Client: Which surface of the target does this antibody cover?

Consultant: The target is a bacterial aminoalkylphosphonate N-acetyltransferase. The Fv covers a helix near its N-terminus, a neighbouring strand hairpin and a loop carrying an exposed glutamate. All structures and outcomes here are computed predictions, and real binding may differ.

Client: Here is the target: MNIRPARAEDSFSLTALLNELGYGDTESFMARRLQQLVADPDELLIVAEDQQSVLGFLSLHFIPQLALAGDFARISYFCVAEGARSKGLGQQLLQYAEQQARKRGCDRMEVHCNEKRIKANQFYARENYLESPRYRIKSLLA

And the starting Fv: VH: EVQLVESGGGLVQPGGSLRLSCAASGFDFDDYRIHWVRQAPGKGLEWVASINPAIDITYYADSVKGRFTISADTSKNTAYLQMNSLRAEDTAVYYCARNFIFSLLYWGQGTLVTVSS VL: DIQMTQSPSSLSASVGDRVTITCRASQRVYSDSFFAWYQQKPGKAPKLLIYSASSLASGVPSRFSGSRSGTDFTLTISSLQPEDFATYYCQQSDVYGRLTFGQGTKVEIK

Predicted complex (target, then binder):
Amino acid sequence: MNIRPARAEDSFSLTALLNELGYGDTESFMARRLQQLVADPDELLIVAEDQQSVLGFLSLHFIPQLALAGDFARISYFCVAEGARSKGLGQQLLQYAEQQARKRGCDRMEVHCNEKRIKANQFYARENYLESPRYRIKSLLA
Amino acid sequence: EVQLVESGGGLVQPGGSLRLSCAASGFDFDDYRIHWVRQAPGKGLEWVASINPAIDITYYADSVKGRFTISADTSKNTAYLQMNSLRAEDTAVYYCARNFIFSLLYWGQGTLVTVSS
Amino acid sequence: DIQMTQSPSSLSASVGDRVTITCRASQRVYSDSFFAWYQQKPGKAPKLLIYSASSLASGVPSRFSGSRSGTDFTLTISSLQPEDFATYYCQQSDVYGRLTFGQGTKVEIK
Repeated sequence: MNIRPARAEDSFSLTALLNELGYGDTESFMARRLQQLVADPDELLIVAEDQQSVLGFLSLHFIPQLALAGDFARISYFCVAEGARSKGLGQQLLQYAEQQARKRGCDRMEVHCNEKRIKANQFYARENYLESPRYRIKSLLA
Repeated sequence: EVQLVESGGGLVQPGGSLRLSCAASGFDFDDYRIHWVRQAPGKGLEWVASINPAIDITYYADSVKGRFTISADTSKNTAYLQMNSLRAEDTAVYYCARNFIFSLLYWGQGTLVTVSS
Repeated sequence: DIQMTQSPSSLSASVGDRVTITCRASQRVYSDSFFAWYQQKPGKAPKLLIYSASSLASGVPSRFSGSRSGTDFTLTISSLQPEDFATYYCQQSDVYGRLTFGQGTKVEIK
């Protein structure tokens, strides 16, 4: 088991894992997006690898705050492959991400998780993530 | 213990329909894709369809698109394959299988579908 | 659209022989995660032997091994046993989980 930063050769594995989350339209841009995210100092994309197989990932975005000294660390996307969930990979990925956020001086971790994802929300509750007030979105697309 | 049990196979005339069931137990049904794979007598394996029950996303082999529909009822831990407009070349043993790291670790025993006049 | 060309289509071998089966993918370099080998005996469902190109499935004997060189994938049985006479299939997945199987290799008693 190895947790490491993502690399360009992870593109197909990340596409497949995003498809498991329901994001099935990423193949056409994944290689470009991966290069972009790997080079961005405000992004941390990590993978869990076992015997040359990428079995999970966590994408973290660091967000400066006007009113707080530390950045927020937001989990943007987080997936563990089907068949690998009993290996504790989710907890290991999350602990690694939390350690990196602490090292960077972040004030908090946050995640927006659809309430319909029962097991994901139970996982976050076990990891001591608190429910937050309702957030709202408005589309800017025509 | 992980179990998958197929049912609903039988003899049907060309142009007919059948619905296959795959009853799952021993795991959390929503957490895994379910696949149907078929094998014509004396032939190799052919992937047919898959479903992610949590998000209701489906994929089909070109050979069955427009004729077969995969679905899932998470309250019954059961996947279904509705097969319409059946042809002689659809004659096969149909297996359901659970996804495991882009492969299939757990398989049912199969159910035979025979399409013949 | 990915084609899996498996060879040989059949072979005869004796107990104790080293057996090699090859599968070639028709296109694109991808992660080992997307490749598997299966064993099937008559009247039975396929059994997963190797996942992620080289990882042994639980309960599979260590005489089975998988390897990759470019688009060529190899299943090796180091010392064939009586229970290994079966048909073997390679399998590849695309990023959407759509599977493609090789045509199979039948391993028979010599």

How do they meet?

Consultant: Numbering runs sequentially along each chain. Binder residues carry VH or VL, and unprefixed residues are the target's. VH surrounds E82 and forms salt bridges with E20 and K119, while VL covers F12 and A16 on the helix and reaches Q51 and S53 on the hairpin.

Client: What is predicted for VH I55V with VL S31D/D32N?

Consultant: Improvement. In CDR-L1, VL D31 keeps serine's hydrogen bond to S13, adds one to the V54 backbone and rests against S53. VL N32 bonds to the Q51 and Q52 backbones, where aspartate only grazed Q52; a neutral amide may suit a turn beside acidic E49 and D50. In CDR-H2, the smaller VH V55 settles against G22. No edit can be credited alone, and all three enter the parent sequence.

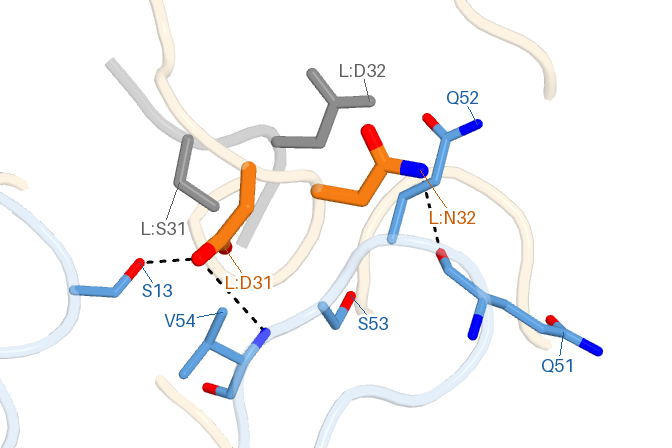
VL S31D/D32N, with old side chains gray, new ones orange, and target S13, Q51, Q52, S53 and V54 blue. Dashes in these pictures mark polar contacts in a single prediction; the description keeps to bonds found in a majority of the models.

Client: True or false: VH R33K with VL D31S/N32S changes predicted binding very little.

Consultant: True. In CDR-H1, VH K33 keeps the backbone bond to E82 but loses arginine's salt bridges to E20 and E82. The VL serines give up the hairpin backbone bonds, while VL F34 regains F12. The contacts don't explain why these losses cost so little. The parent sequence stays.

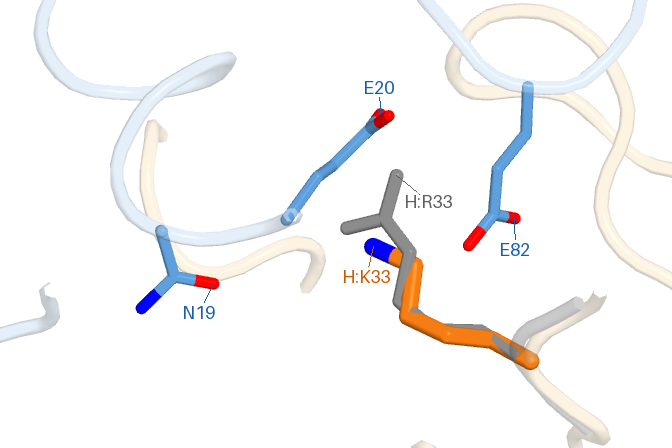
VH R33K beside target N19, E20 and E82.

Client: Is VH N52Y with VL Y51I a stronger or weaker binder than the parent sequence?

Consultant: Much weaker in the prediction, with no reliable bound arrangement. VH N52 in CDR-H2 bonds to the E20 backbone, and a tyrosine ring may not fit there. Framework residue VL Y51 only brushes K87, but its replacement could also contribute.

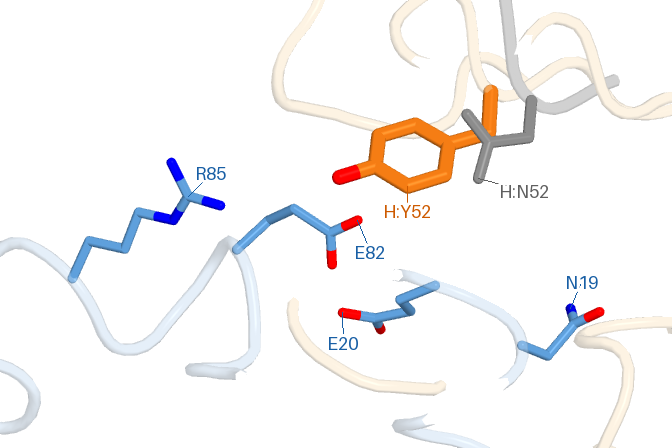
VH N52Y with target N19, E20, E82 and R85.

Client: Label VH Y32W with VL F34L as gain, loss or neutral.

Consultant: Neutral, as modelled. The larger VH W32 ring keeps E82 and reaches G83, while VL L34 lets go of S13 and A16. These changes may offset each other, and neither is kept.

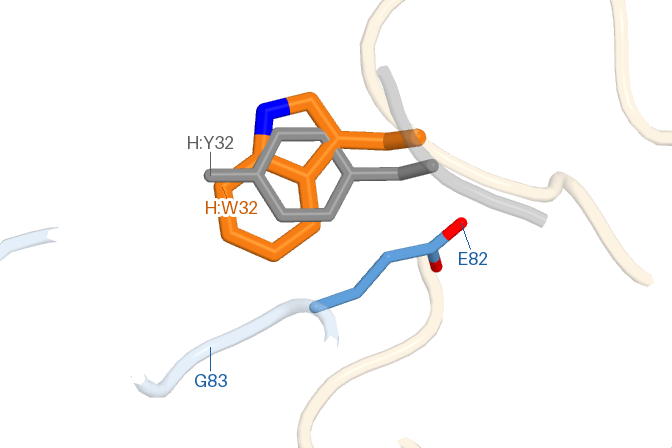
VH Y32W beside target E82 and G83.

Client: Does VH I101L with VL Y51R/Y96D make the binder less sticky?

Consultant: Yes, it is predicted to be less sticky. In CDR-H3, VH L101 still touches G83 but loses the backbone bond to E82. VL R51 puts positive charge near K87, probably causing repulsion. In CDR-L3, VL D96 trades tyrosine's packing and hydrogen bond with E27 for a bond to N19.

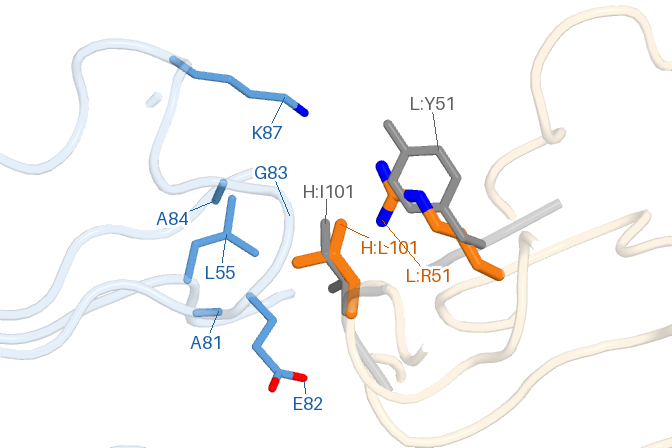
VH I101L and VL Y51R with target E82, G83 and K87.

Client: Give me a word for VL D31L/V95M.

Consultant: Decline, a large predicted one, with no dependable pose. Leucine cannot make the side-chain hydrogen bonds of VL D31. VL V95 fits against F12, T15 and A16, where a longer methionine may crowd the helix.

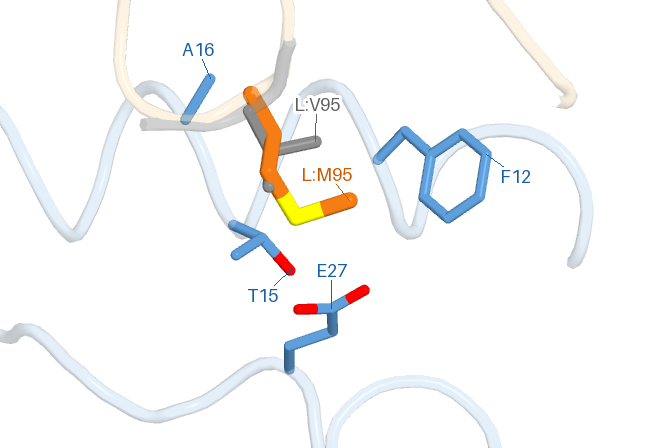
VL V95M with target F12, T15, A16 and E27.

Client: True or false: VL D31L/N32H leaves predicted binding about the same.

Consultant: True. Both positions lose their steady contacts, including the hairpin bonds, but others may compensate: VH I101 meets A84, VL F34 meets F12 and VL S52 bonds to S53. Tolerance of VL D31L here points to VL V95M as the likelier problem in the previous variant. The parent sequence is unchanged.

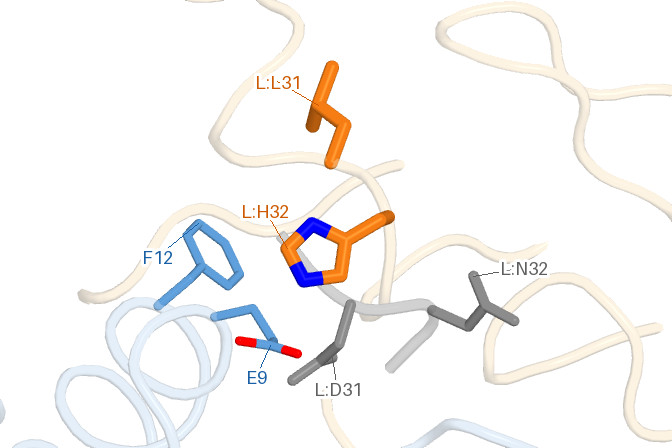
VL D31L/N32H near target E9 and F12, with the old binder laid onto the new pose.

Client: Which describes VH R33E with VL S52T, stronger or weaker?

Consultant: Weaker, by prediction. VH E33 keeps the backbone bond to E82, but sets a negative charge beside E20 and E82, where arginine made salt bridges. Since lysine is tolerated without those bridges, repulsion is the likelier cause. In CDR-L2, VL T52 gains packing against S53.

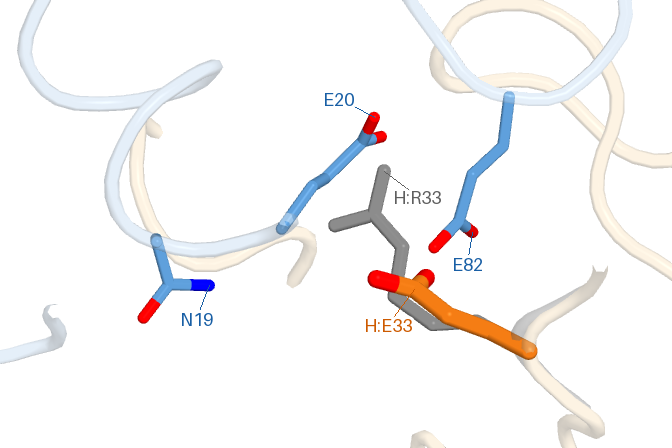
VH R33E beside target N19, E20 and E82.

Client: Gain, loss or neutral for VH Y59Q/I101K?

Consultant: A large predicted loss, with no convincing complex. In the parent sequence, VH Y59 in CDR-H2 bonds to N19, and VH I101 lies against G83. Glutamine may fall short of N19, and lysine may bury a charge near K87, but the effects cannot be separated.

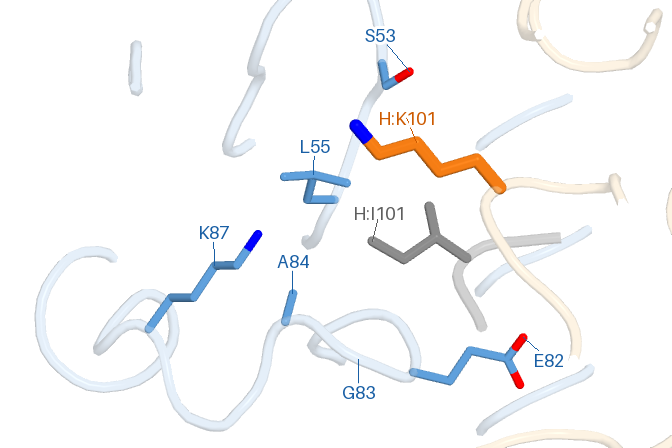
VH I101K with target L55, E82, G83 and K87.

Client: Is the variant with VH R33K and VL D31P less sticky?

Consultant: No, it is expected to be equally sticky. Lysine again drops the salt bridges. VL P31 trades hydrogen bonds for contact with F12, and VL N32 releases the hairpin. VL R28 may compensate by touching F12 and pairing with E27. Neither edit is carried forward.

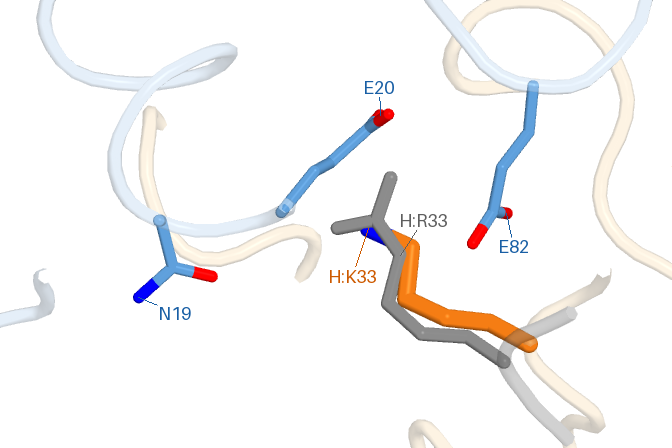
VH R33K with target N19, E20 and E82.

Client: Sum up VL Y30W/S55R.

Consultant: Improvement, and the predicted gain is large. Where tyrosine lay against F12, the broader VL W30 spreads over E9, E49 and Q52, with a backbone bond to Q52. In CDR-L2, VL R55 forms a salt bridge with D50, where serine only skimmed Q51. Both plausibly secure the hairpin, and both join the parent sequence.

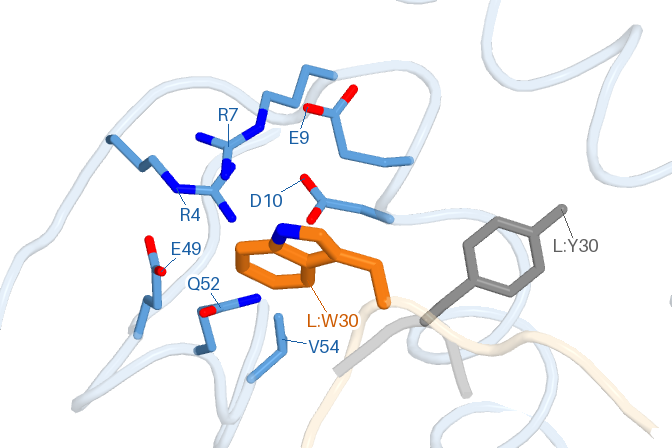
VL Y30W with target E9, E49 and Q52.

Client: True or false: VH D31Y with VL S93A makes little difference.

Consultant: False; predicted binding deteriorates. VH Y31 in CDR-H1 keeps the backbone bond to R85 and touches K119, but loses aspartate's salt bridge to that lysine. VL residue 93 hardly reaches F12 in either form, so the lost charge pair is the likelier cause.

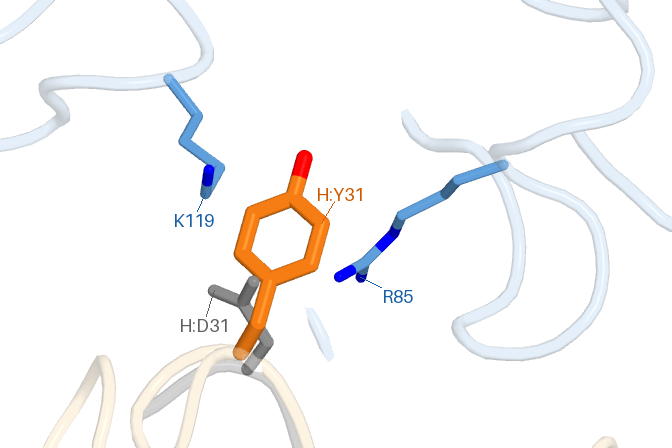
VH D31Y beside target R85 and K119.

Client: Is VL S33W/F34L a stronger binder or a weaker one?

Consultant: A far weaker one in the model, which cannot place it reliably. VL S33 bonds to S53, and VL F34 covers F12, S13 and A16. VL F34L is tolerated in an earlier combination, so I suspect tryptophan is too bulky for the serine's place.

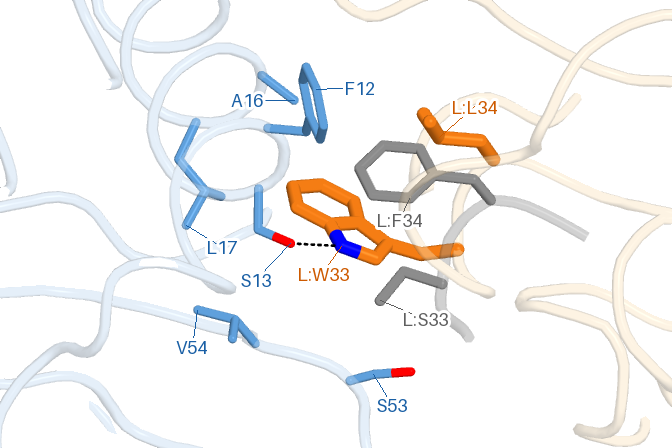
VL S33W/F34L with target F12, S13, A16 and S53.

Client: How would you label VH V55Q with VL V29D?

Consultant: As a large predicted loss. VH Q55 still meets G22, but VL D29 nearly loses valine's contact with F12, and a carboxylate probably suits that ring poorly. Elsewhere, the VH R33 bridge to E20 and the VH Y59 bond to N19 disappear.

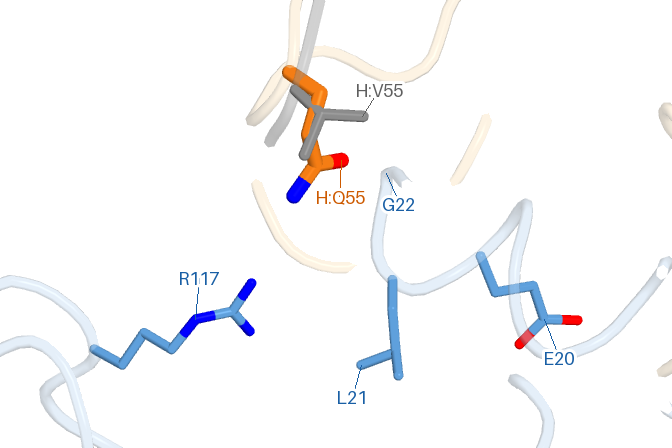
VH V55Q with target E20, L21, G22 and R117.

Client: Does VH Y32S/F102W make it less sticky?

Consultant: No, it is predicted to become stickier. VH S32 replaces ring packing on E82 with a hydrogen bond, and VH R98 forms a salt bridge to E82 as VH R33 loses its bridges. In CDR-H3, VH W102 keeps A16 and exchanges E20 for L17 and A81, nonpolar partners that should suit a large ring. The edits enter the parent sequence together.

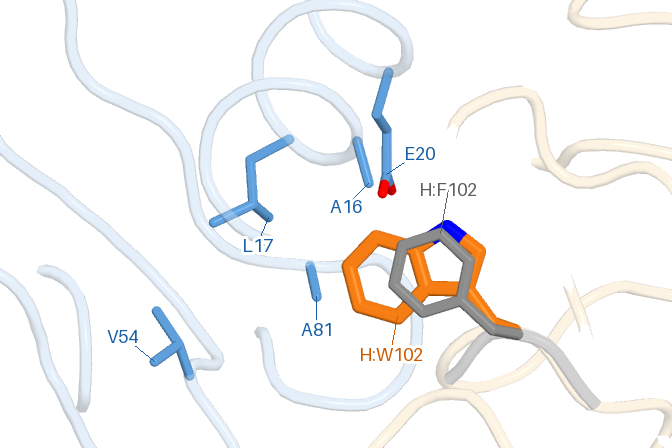
VH F102W with target A16, L17, E20 and A81.

Client: What is the word for VL F34I/R55P?

Consultant: Decline, in predicted binding. VL I34 loses the ring's hold on F12, S13 and A16, and VL P55 cannot form the salt bridge to D50. Either loss could matter.

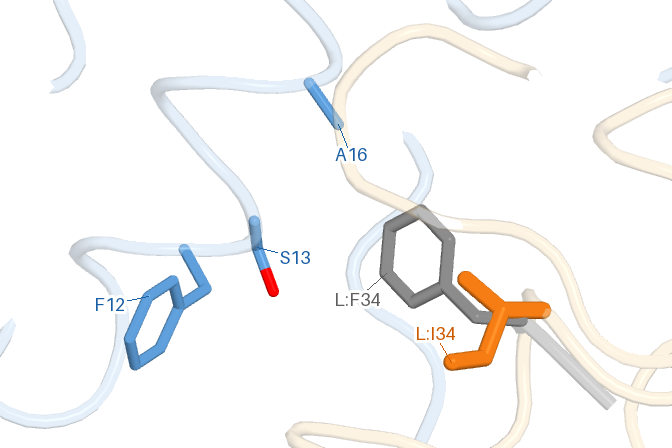
VL F34I beside target F12, S13 and A16.

Client: True or false: VH S32Q with VL D31I changes binding very little.

Consultant: False; predicted binding deteriorates sharply. The longer VH Q32 loses the hydrogen bond to E82, and the VH R98 bridge goes too. VL I31 touches F12 and S13 but loses aspartate's hydrogen bonds, while VL W30 slips off E9 and Q52. Earlier variants tolerate losing VL D31, so those bonds alone may not explain the drop.

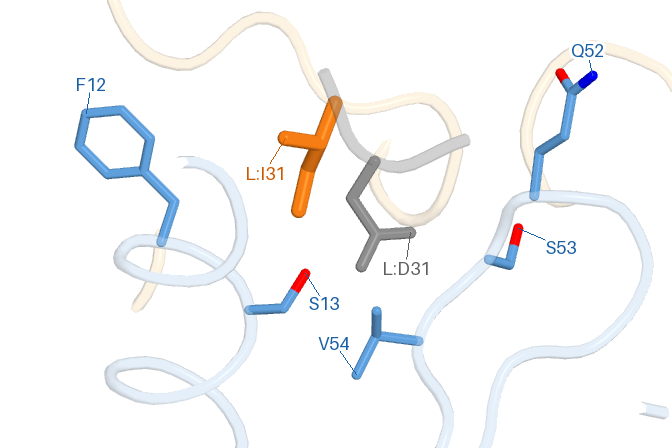
VL D31I with target F12, S13, Q52, S53 and V54.

Client: Which design comes out best overall?

Consultant: The one carrying VH Y32S/I55V/F102W and VL Y30W/S31D/D32N/S55R, which is predicted to bind far better than the start.

Its sequence is: VH: EVQLVESGGGLVQPGGSLRLSCAASGFDFDDSRIHWVRQAPGKGLEWVASINPAVDITYYADSVKGRFTISADTSKNTAYLQMNSLRAEDTAVYYCARNFIWSLLYWGQGTLVTVSS VL: DIQMTQSPSSLSASVGDRVTITCRASQRVWDNSFFAWYQQKPGKAPKLLIYSASRLASGVPSRFSGSRSGTDFTLTISSLQPEDFATYYCQQSDVYGRLTFGQGTKVEIK

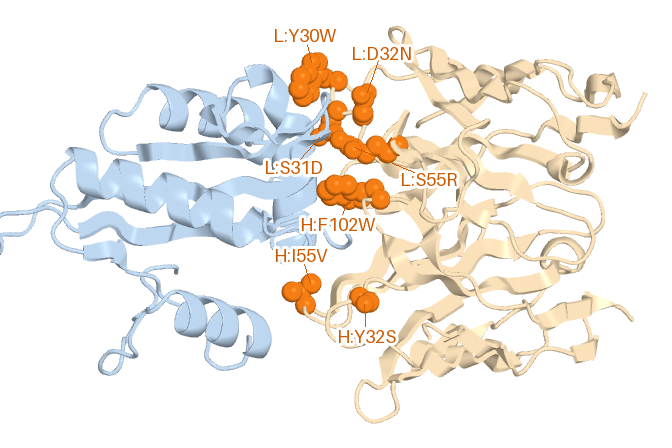
The final complex, with the target pale blue, the binder pale orange and side chains that differ from the start as orange spheres.

Client: So what does this target want from a binder?

Consultant: The predictions favor hydrogen-bond donors and positive charge around E82, supplied by VH S32, VH R98, VH N99 and the VH I101 backbone. They favor acids at VH 28 and VH 31 facing K119, and nonpolar cover along the helix from VL V29, VL F34, VL V95 and VH W102.

At the hairpin, they favor a broad ring at VL 30, arginine at VL 55 and small polar residues at VL 31 to 33, although VL 31 and VL 32 accept some alternatives.

They disfavor like charges beside E20, E82 or K87, an acid against F12, and extra bulk at VH 52, VL 33 or VL 95. Because every variant combines edits, these preferences for single positions remain inferences.